The target is the phage gp6-like head-tail connector protein (residues written without a prefix): MKMNATLFAQTKRQLDITWSDSDTDKKVKQIMSSAEGIISHQLGVKNFDFSEPGMENTLYHALCLYLWNNVELKTYYENYGELIQQTRAKHEVERMENADV

Starting antibody Fv (heavy chain H:, light chain L:, each numbered sequentially): VH: EVQLQQSGAEIVRSGASVKLSCAASGFTSTNISIHWVKQRPEQGLEWIGWILIQDRTTAYAPKFQGKATMTADTSSNTAYLQLSRLTSEDTAVYFCNGLDLDGDSDYEEYWGQGTTLTVSS VL: DVLMTQTPLSLPVSLGDQASISCRSSQSLLVANGNNRLEWYLQKPGQSPKLLIYKASNRASGVPDRFSGSGSGTDFTLKISRVEAEDLGVYYCFQDLHGPPTFGGGTKLEIK

Backbone model:
């Protein structure tokens, strides 16, 4: 029963948050939801499990950190743009291979 | 040896509250998720919610919002499930399920033995 | 909520028989990673549930290779190649992709 508990704990560790209160947890959940939407769109995927090790996990948690620290998304894209393109290309190839079967 | 030890059986009057416990031992980290699961013979298994013991973050199934309150004591590695405004629908066995979030596998999970709750009129 | 429909509700078998249990979800459990967020649990009489299969087809630690899971999307199957007495109990499928997570209604594997 892995669920989203794993991803939530990973995100709090990435953000160096070792406490819990209603306002903090709501903000983290909101950032996670926003990051999921943004990264899923950029990678061209739906229902991706971002808790799994890989480039997608790295991109997701990096975006959560940028959102948490109010860093402009422009800076995120400057630093991660190439990794985003590589990861999107991977998913496009995988989608084409699955369609041929 | 990883163990989840749950509190003993409870018989409680309708309208009252009860607090069930799940004590974790033998985990190599403190980053543990505890899930609560309700079992009724006619209704099967229902997921209630999860709590992170380390920081006490929670999430609840919509059906259990307002009914269940999960808490934790990090010093004793114990999770708690409080059930309020008890009715006959709350008569069930309650299981806890534990996962080490820093473990090598996301699928090495441990179960408590279950706690039987009986709600009397 | 995602509805998980198991068939049959009861499965009487003789020891050594092959058993097959079906689970159908009302929504796809296939994630973009290529995995299915479907688990199988076994609850033996008087015990807590135990994880048997994860990601539709992976055996949990210590699970014998006579257990196999298959399927994708909305249709999943658990097979037991040769039923042993220790396999008796109630089998549940479980999804945790769509909130809230939900269990199937269970399939009781029992001796004829």
């Amino acid at each position: 029963m892995k669920m989203n508990a794993t991803l939530f704990a990973q995100t709090k560790r990435q953000l160096d948050i070792t406490w819990s209160d209603s306002d903090t947890d709501k903000k983290v959940k909101q950032i996670m939801s926003s990051a999921e939407g943004i990264i899923s769109h950029q990678l061209g995927v739906k229902n991706f499990d971002f808790s799994e090790p890989g480039m997608e996990n790295t991109l997701y948690h990096a975006l959560c950190l940028y959102l948490w620290n109010n860093v402009e998304l422009k800076t995120y894209y400057e630093n991660y743009g190439e990794l985003i393109q590589q990861t999107r290309a991977k998913h496009e190839v995988e989608r084409m291979e699955n369609a041929d079967v | 040896e990883v163990q989840l030890q749950q509190s003993g059986a409870e018989i409680v009057r309708s309208g009252a509250s009860v607090k069930l416990s799940c004590a974790a031992s033998g985990f190599t980290s403190t980053n543990i998720s505890i899930h609560w699961v309700k079992q009724r013979p006619e209704q099967g298994l229902e997921w209630i919610g999860w709590i992170l013991i380390q920081d006490r973050t929670t999430a609840y199934a919509p059906k259990f919002q307002g009914k269940a309150t999960m808490t934790a004591d990090t010093s004793s590695n114990t999770a708690y499930l409080q059930l309020s405004r008890l009715t006959s629908e709350d008569t069930a066995v309650y299981f806890c399920n534990g996962l080490d979030l820093d473990g090598d596998s996301d699928y090495e999970e441990y179960w408590g033995q279950g706690t039987t709750l009986t709600v009397s009129s | 909520d995602v509805l998980m429909t198991q068939t049959p509700l009861s499965l009487p078998v003789s020891l050594g028989d092959q058993a097959s249990i079906s689970c159908r979800s009302s929504q796809s459990l296939l994630v973009a990673n290529g995995n299915n967020r479907l688990e199988w649990y076994l609850q033996k009489p008087g015990q807590s549930p135990k994880l048997l299969i994860y990601k539709a087809s992976n055996r949990a630690s210590g699970v014998p290779d006579r257990f196999s899971g298959s399927g994708s999307g909305t249709d999943f199957t658990l097979k037991i190649s040769r039923v042993e007495a220790e396999d008796l109990g109630v089998y549940y499928c479980f999804q945790d992709l769509h909130g809230p997570p939900t269990f199937g209604g269970g399939t009781k594997l029992e001796i004829k």

All structures and binding outcomes below are computational predictions, and none has been measured.

## Design 1: H:E109→W

H:E109, in CDR-H3, hydrogen bonds to the backbone of target M1. With tryptophan here, the design scores below the starting Fv, which remains the reference. The indole finds no stable contact, and H:H35 loses its hold on M1 and M3. A bulky aromatic probably cannot replace a carboxylate beside the target's polar amino terminus.

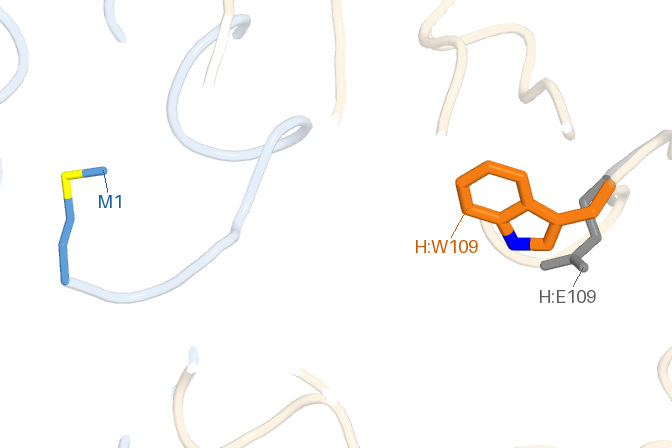
H:E109→W beside target M1, with the old side chain gray, the new one orange and the target blue. Each close-up shows one of several predicted models, with close polar atoms joined by dashes; the discussion ignores those that don't recur across predictions.

## Design 2: L:P101→F

The CDR-L3 proline rests against target M3. Predicted affinity decreases when it becomes phenylalanine. The new ring lies on N4 instead, H:H35 and H:W47 lose M3, and H:E109 loses its bond to M1. Contacts gained elsewhere, including L:R37 on M3, do not compensate. The compact proline appears to leave room for M3 between the two chains.

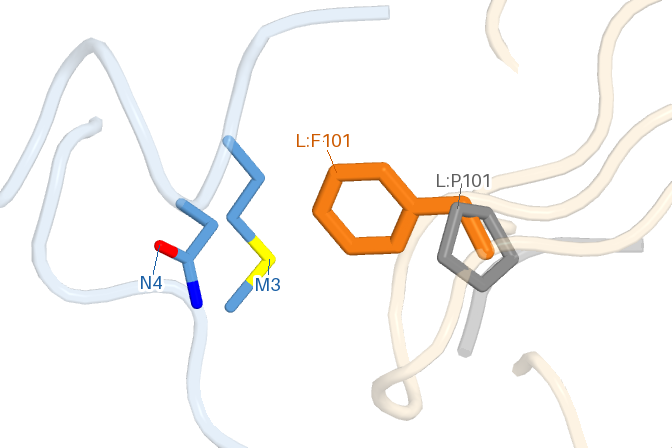
L:P101→F with target M3 and N4.

## Design 3: L:G99→D

L:G99, also in CDR-L3, has no persistent contact with the target. Aspartate is favored by the calculation, and this design becomes the reference. The new side chain has no stable partner either, and L:E39 loses its hydrogen bond to the M1 backbone. The contacts do not explain the gain, though an effect on loop shape or charge is possible.

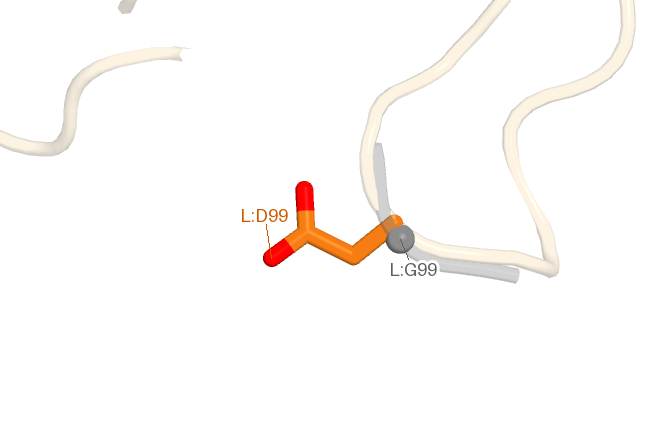
L:G99→D, with no target residue near enough to draw.

## Design 4: H:L99→D

H:L99 in CDR-H3 only grazes target M1. The substitution is predicted to be damaging and is dropped. Aspartate lies against K2 without forming a salt bridge, while H:H35, H:W47 and H:W50 all lose M3. The cost may come from disturbed packing around that methionine.

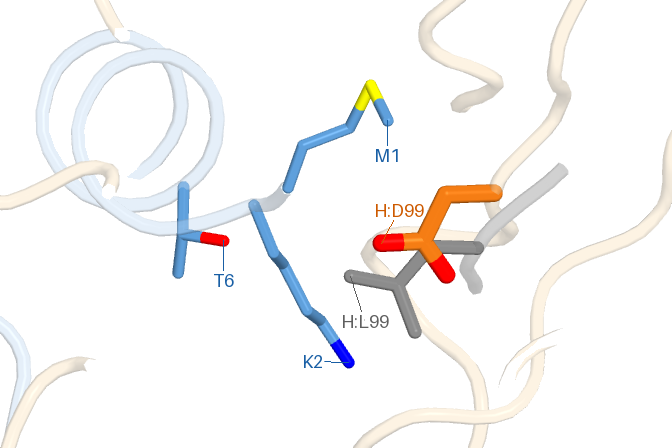
H:L99→D with target M1, K2 and T6.

## Design 5: H:D55→H/L:E39→F/L:L97→P

H:D55 in CDR-H2 forms a salt bridge with target K12 and touches W19. L:E39 in CDR-L1 brushes M1 and K2, and L:L97 in CDR-L3 brushes N47. Together the substitutions score below the reference.

Histidine contacts K12 and makes a backbone hydrogen bond to S20, but the salt bridge is gone. Phenylalanine finds no lasting partner, proline just reaches M3, and H:H35, H:W47 and H:W50 lose M3. The lost charge pair and methionine packing are plausible causes, but no substitution can be singled out.

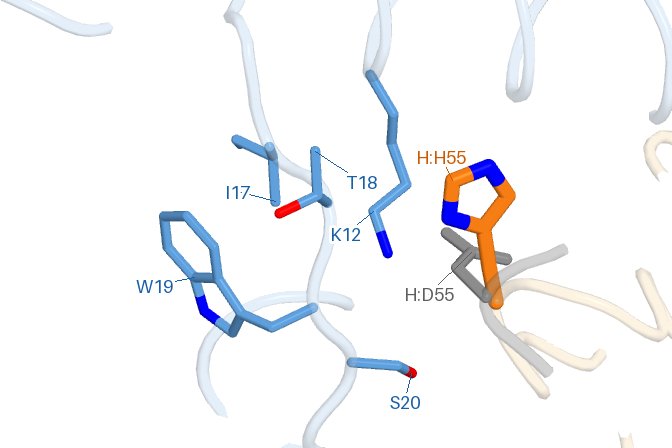
H:D55→H with target K12, W19 and S20.

## Design 6: H:E109→D/L:A32→S/L:N33→D

H:E109 bonds to the target M1 backbone. In CDR-L1, L:A32 touches V45 and F48 and pairs backbone to backbone with N47, while L:N33 lies on F48 and D49 and bonds to the D49 backbone. The calculation disfavors this combination.

H:D109 scarcely reaches M1. Serine keeps V45 and bonds to the K46 backbone, and L:D33 retains only F48. Shortening the glutamate and placing an acid near target D49 could each contribute.

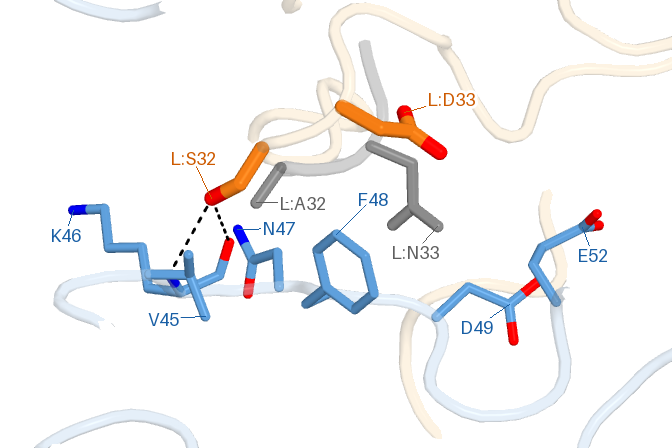
L:A32→S/L:N33→D beside the target loop from V45 to D49.

## Design 7: H:N31→Y

H:N31 in CDR-H1 makes glancing contact with A9 and R13 on a target helix. Tyrosine scores below the reference. Its ring settles against A9 with no change elsewhere, so the contacts offer no clear reason for the decrease.

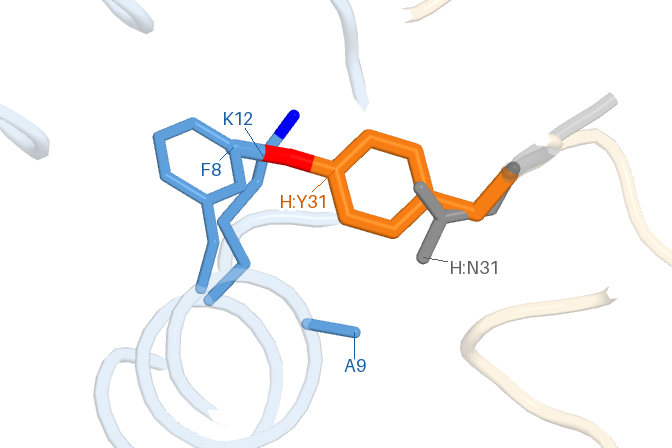
H:N31→Y near target F8, A9 and K12, with the old binder laid onto the new pose.

## Design 8: H:D102→E/H:E109→D/L:V31→L

In CDR-H3, H:D102 pairs with target R13 and H:E109 bonds to the M1 backbone. L:V31 in CDR-L1 touches N47. Predicted affinity decreases with these substitutions.

Glutamate preserves the R13 salt bridge, but H:D109 loses M1. Leucine extends to F48, while L:N33 loses both F48 and D49, suggesting that the larger residue displaces its neighbor. As in design 6, aspartate seems too short at H:109, although neither design tests it alone.

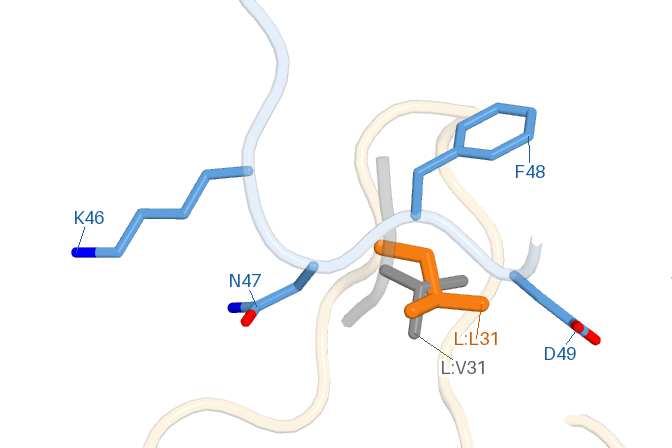
L:V31→L with target K46, N47, F48 and D49.

## Design 9: H:L99→V

The reference leucine has only marginal contact with target M1. Valine is disfavored by the calculation. It touches M1 just as lightly, but H:H35 and H:W47 lose M3, and L:A32 loses its backbone bond with N47. Since aspartate here also loosens M3 packing, this position may act indirectly through the shape of CDR-H3.

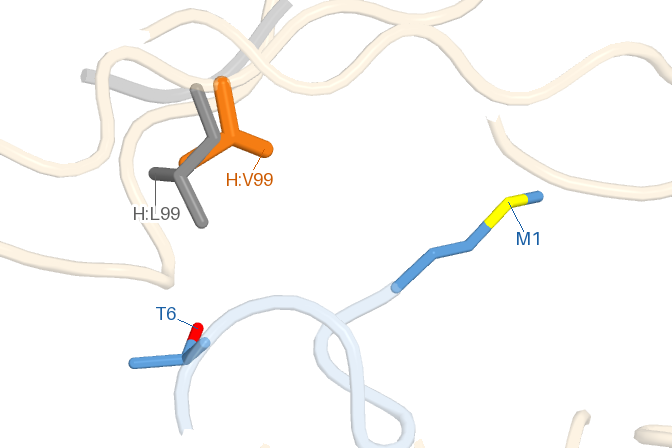
H:L99→V with target M1 and T6.

## Design 10: H:R56→G

H:R56 in CDR-H2 skims target S20. Predicted affinity increases with glycine, which joins L:D99 in the new reference. The contacts are unchanged and do not account for the result. Glycine may ease the turn between H:D55 and H:T57, which both engage K12, or removing a positive charge near that lysine may help.

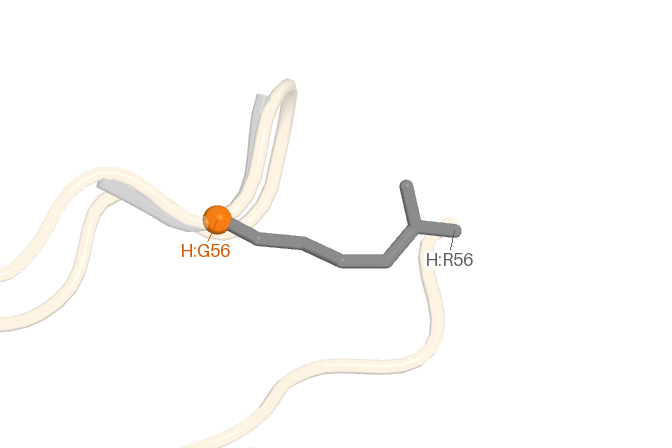
H:R56→G, with no target residue within drawing range.

## Design 11: L:D99→Y

The aspartate introduced in design 3 now lightly touches target M3. Replacing it with tyrosine is predicted to be damaging, so aspartate stays. The ring packs against M3 and H:T58 gains a backbone bond to K29, but L:R37 comes close to the like-charged K2. Together with design 3, this suggests that an acid is worth more here than added packing.

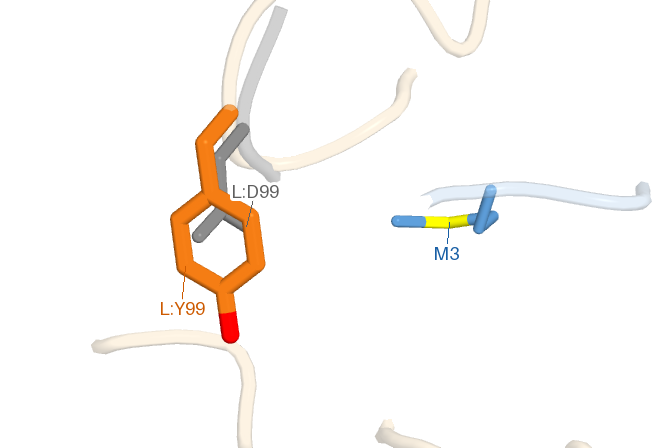
L:D99→Y with target M3.

## Design 12: H:L99→N/L:V31→S/L:A32→G

H:L99 has no stable target contact in the current reference. L:V31 rests on target N47, and L:A32 touches V45 and F48 while its backbone bonds to those of K46 and N47. This design scores above the reference and replaces it.

Asparagine has no lasting contact, serine only brushes K46 and N47, and glycine keeps the backbone bonds without alanine's packing. H:T58 gains a backbone bond to K29. Small CDR-L1 residues may let the main chains pair more comfortably, but the gain belongs to the set as a whole.

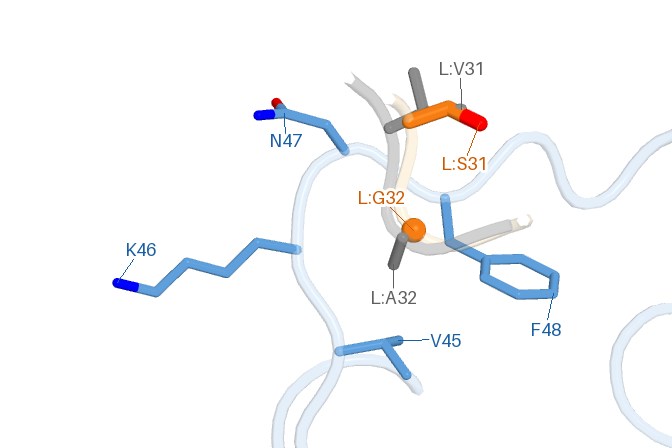
L:V31→S/L:A32→G with target V45, K46, N47 and F48.

## Design 13: L:G32→E

L:G32 meets target K46 and N47 through backbone hydrogen bonds alone. With glutamate, predicted affinity decreases sharply. The new residue keeps the N47 bond, lies on V45 and K46, bonds to the K46 backbone and forms a salt bridge with target R95.

Elsewhere, H:H35 and H:W47 lose M3, and packing on K2 shifts from H:D106 to H:N99 and H:L101. Accommodating the long side chain probably moves the target, at a cost greater than the local gains.

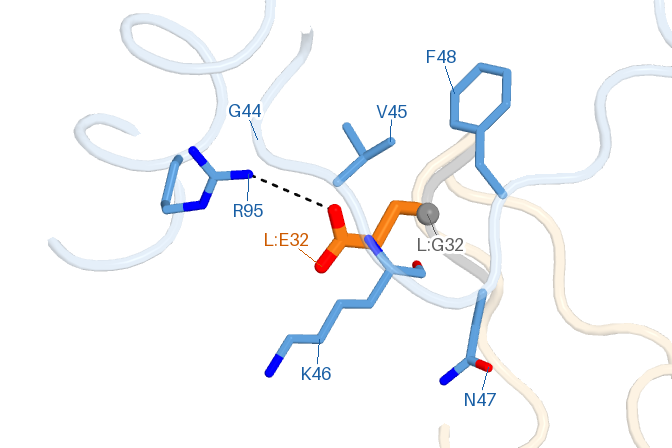
L:G32→E with target V45, K46, N47 and R95.

## Design 14: H:L52→K/H:N97→F/L:N33→H

H:L52 in CDR-H2 touches target A9, H:N97 in CDR-H3 touches M1, and L:N33 holds F48 and D49. The combination scores far below the reference. The calculation yields no reliable pose, so new contacts cannot be assigned. A charge against A9, crowding around M1 and loss of the D49 backbone bond are all possible causes.

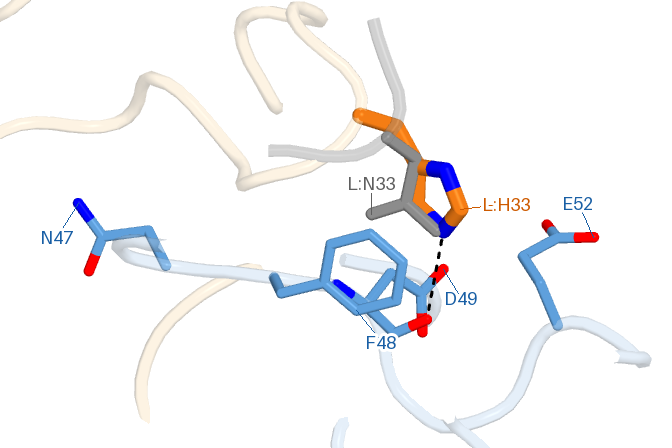
L:N33→H with target N47, F48, D49 and E52.

## Design 15: H:T57→V

H:T57 in CDR-H2 lies against target F8 and hydrogen bonds to K12. The calculation disfavors valine, and threonine is kept. Valine retains F8 and adds D25 but has no hydroxyl for K12. Nearby, H:D55 trades its W19 contact for a backbone bond to S20. Because the two side chains are similar in shape, the missing hydroxyl is the likely cause.

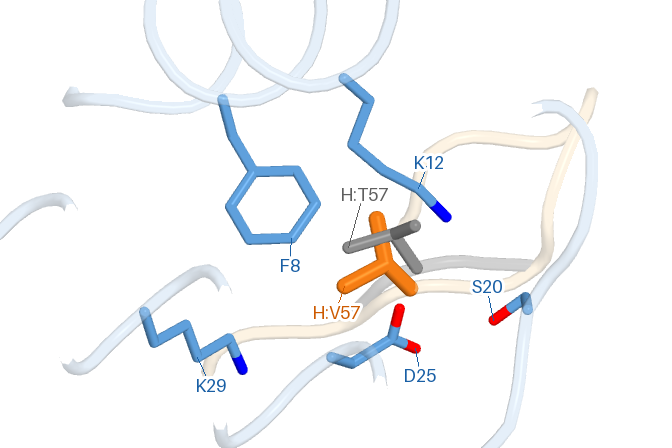
H:T57→V with target F8, K12, S20 and D25.

## Final design and what the target favors

The best overall is design 12: VH: EVQLQQSGAEIVRSGASVKLSCAASGFTSTNISIHWVKQRPEQGLEWIGWILIQDGTTAYAPKFQGKATMTADTSSNTAYLQLSRLTSEDTAVYFCNGNDLDGDSDYEEYWGQGTTLTVSS VL: DVLMTQTPLSLPVSLGDQASISCRSSQSLLSGNGNNRLEWYLQKPGQSPKLLIYKASNRASGVPDRFSGSGSGTDFTLKISRVEAEDLGVYYCFQDLHDPPTFGGGTKLEIK

It carries H:R56→G/H:L99→N/L:V31→S/L:A32→G/L:G99→D, scores far above the starting Fv and has a confidently predicted interface.

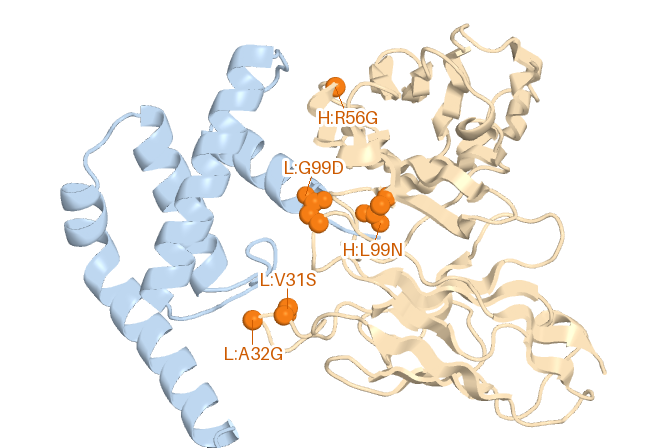
The final complex, with the target pale blue, the binder pale orange and side chains that differ from the start as orange spheres.

The predictions favor a binder that encloses the target's amino terminus between its chains. Hydrophobic H:V37, H:W111 and L:F94 surround M1 along with H:N97, while H:H35, H:W47 and the compact L:P101 cradle M3. Polar side chains hold the backbone of this segment: H:H35, L:E39, L:Y41, L:D96 and a full-length glutamate at H:109.

Along the target helix, the favored design places H:W50 and H:L52 against A5, F8 and A9. Acids at H:55 and H:102 meet K12 and R13, and a hydroxyl at H:57 also serves K12. At the K46 to E52 loop, it uses glycine at L:32 for backbone pairing, a small neighbor at L:31, asparagine at L:33, and basic L:R37 and L:K55 opposite D49 and E52. Glycine at H:56 and aspartate at L:99 are predicted to be advantageous despite little direct contact.

The calculations argue against aromatics at H:31, H:109, L:99 and L:101, glutamate at L:32, and aspartate or valine at H:99. Loss of heavy-chain packing on M3 recurs among the disfavored designs, so the predictions favor preserving that pocket over adding contacts at its expense.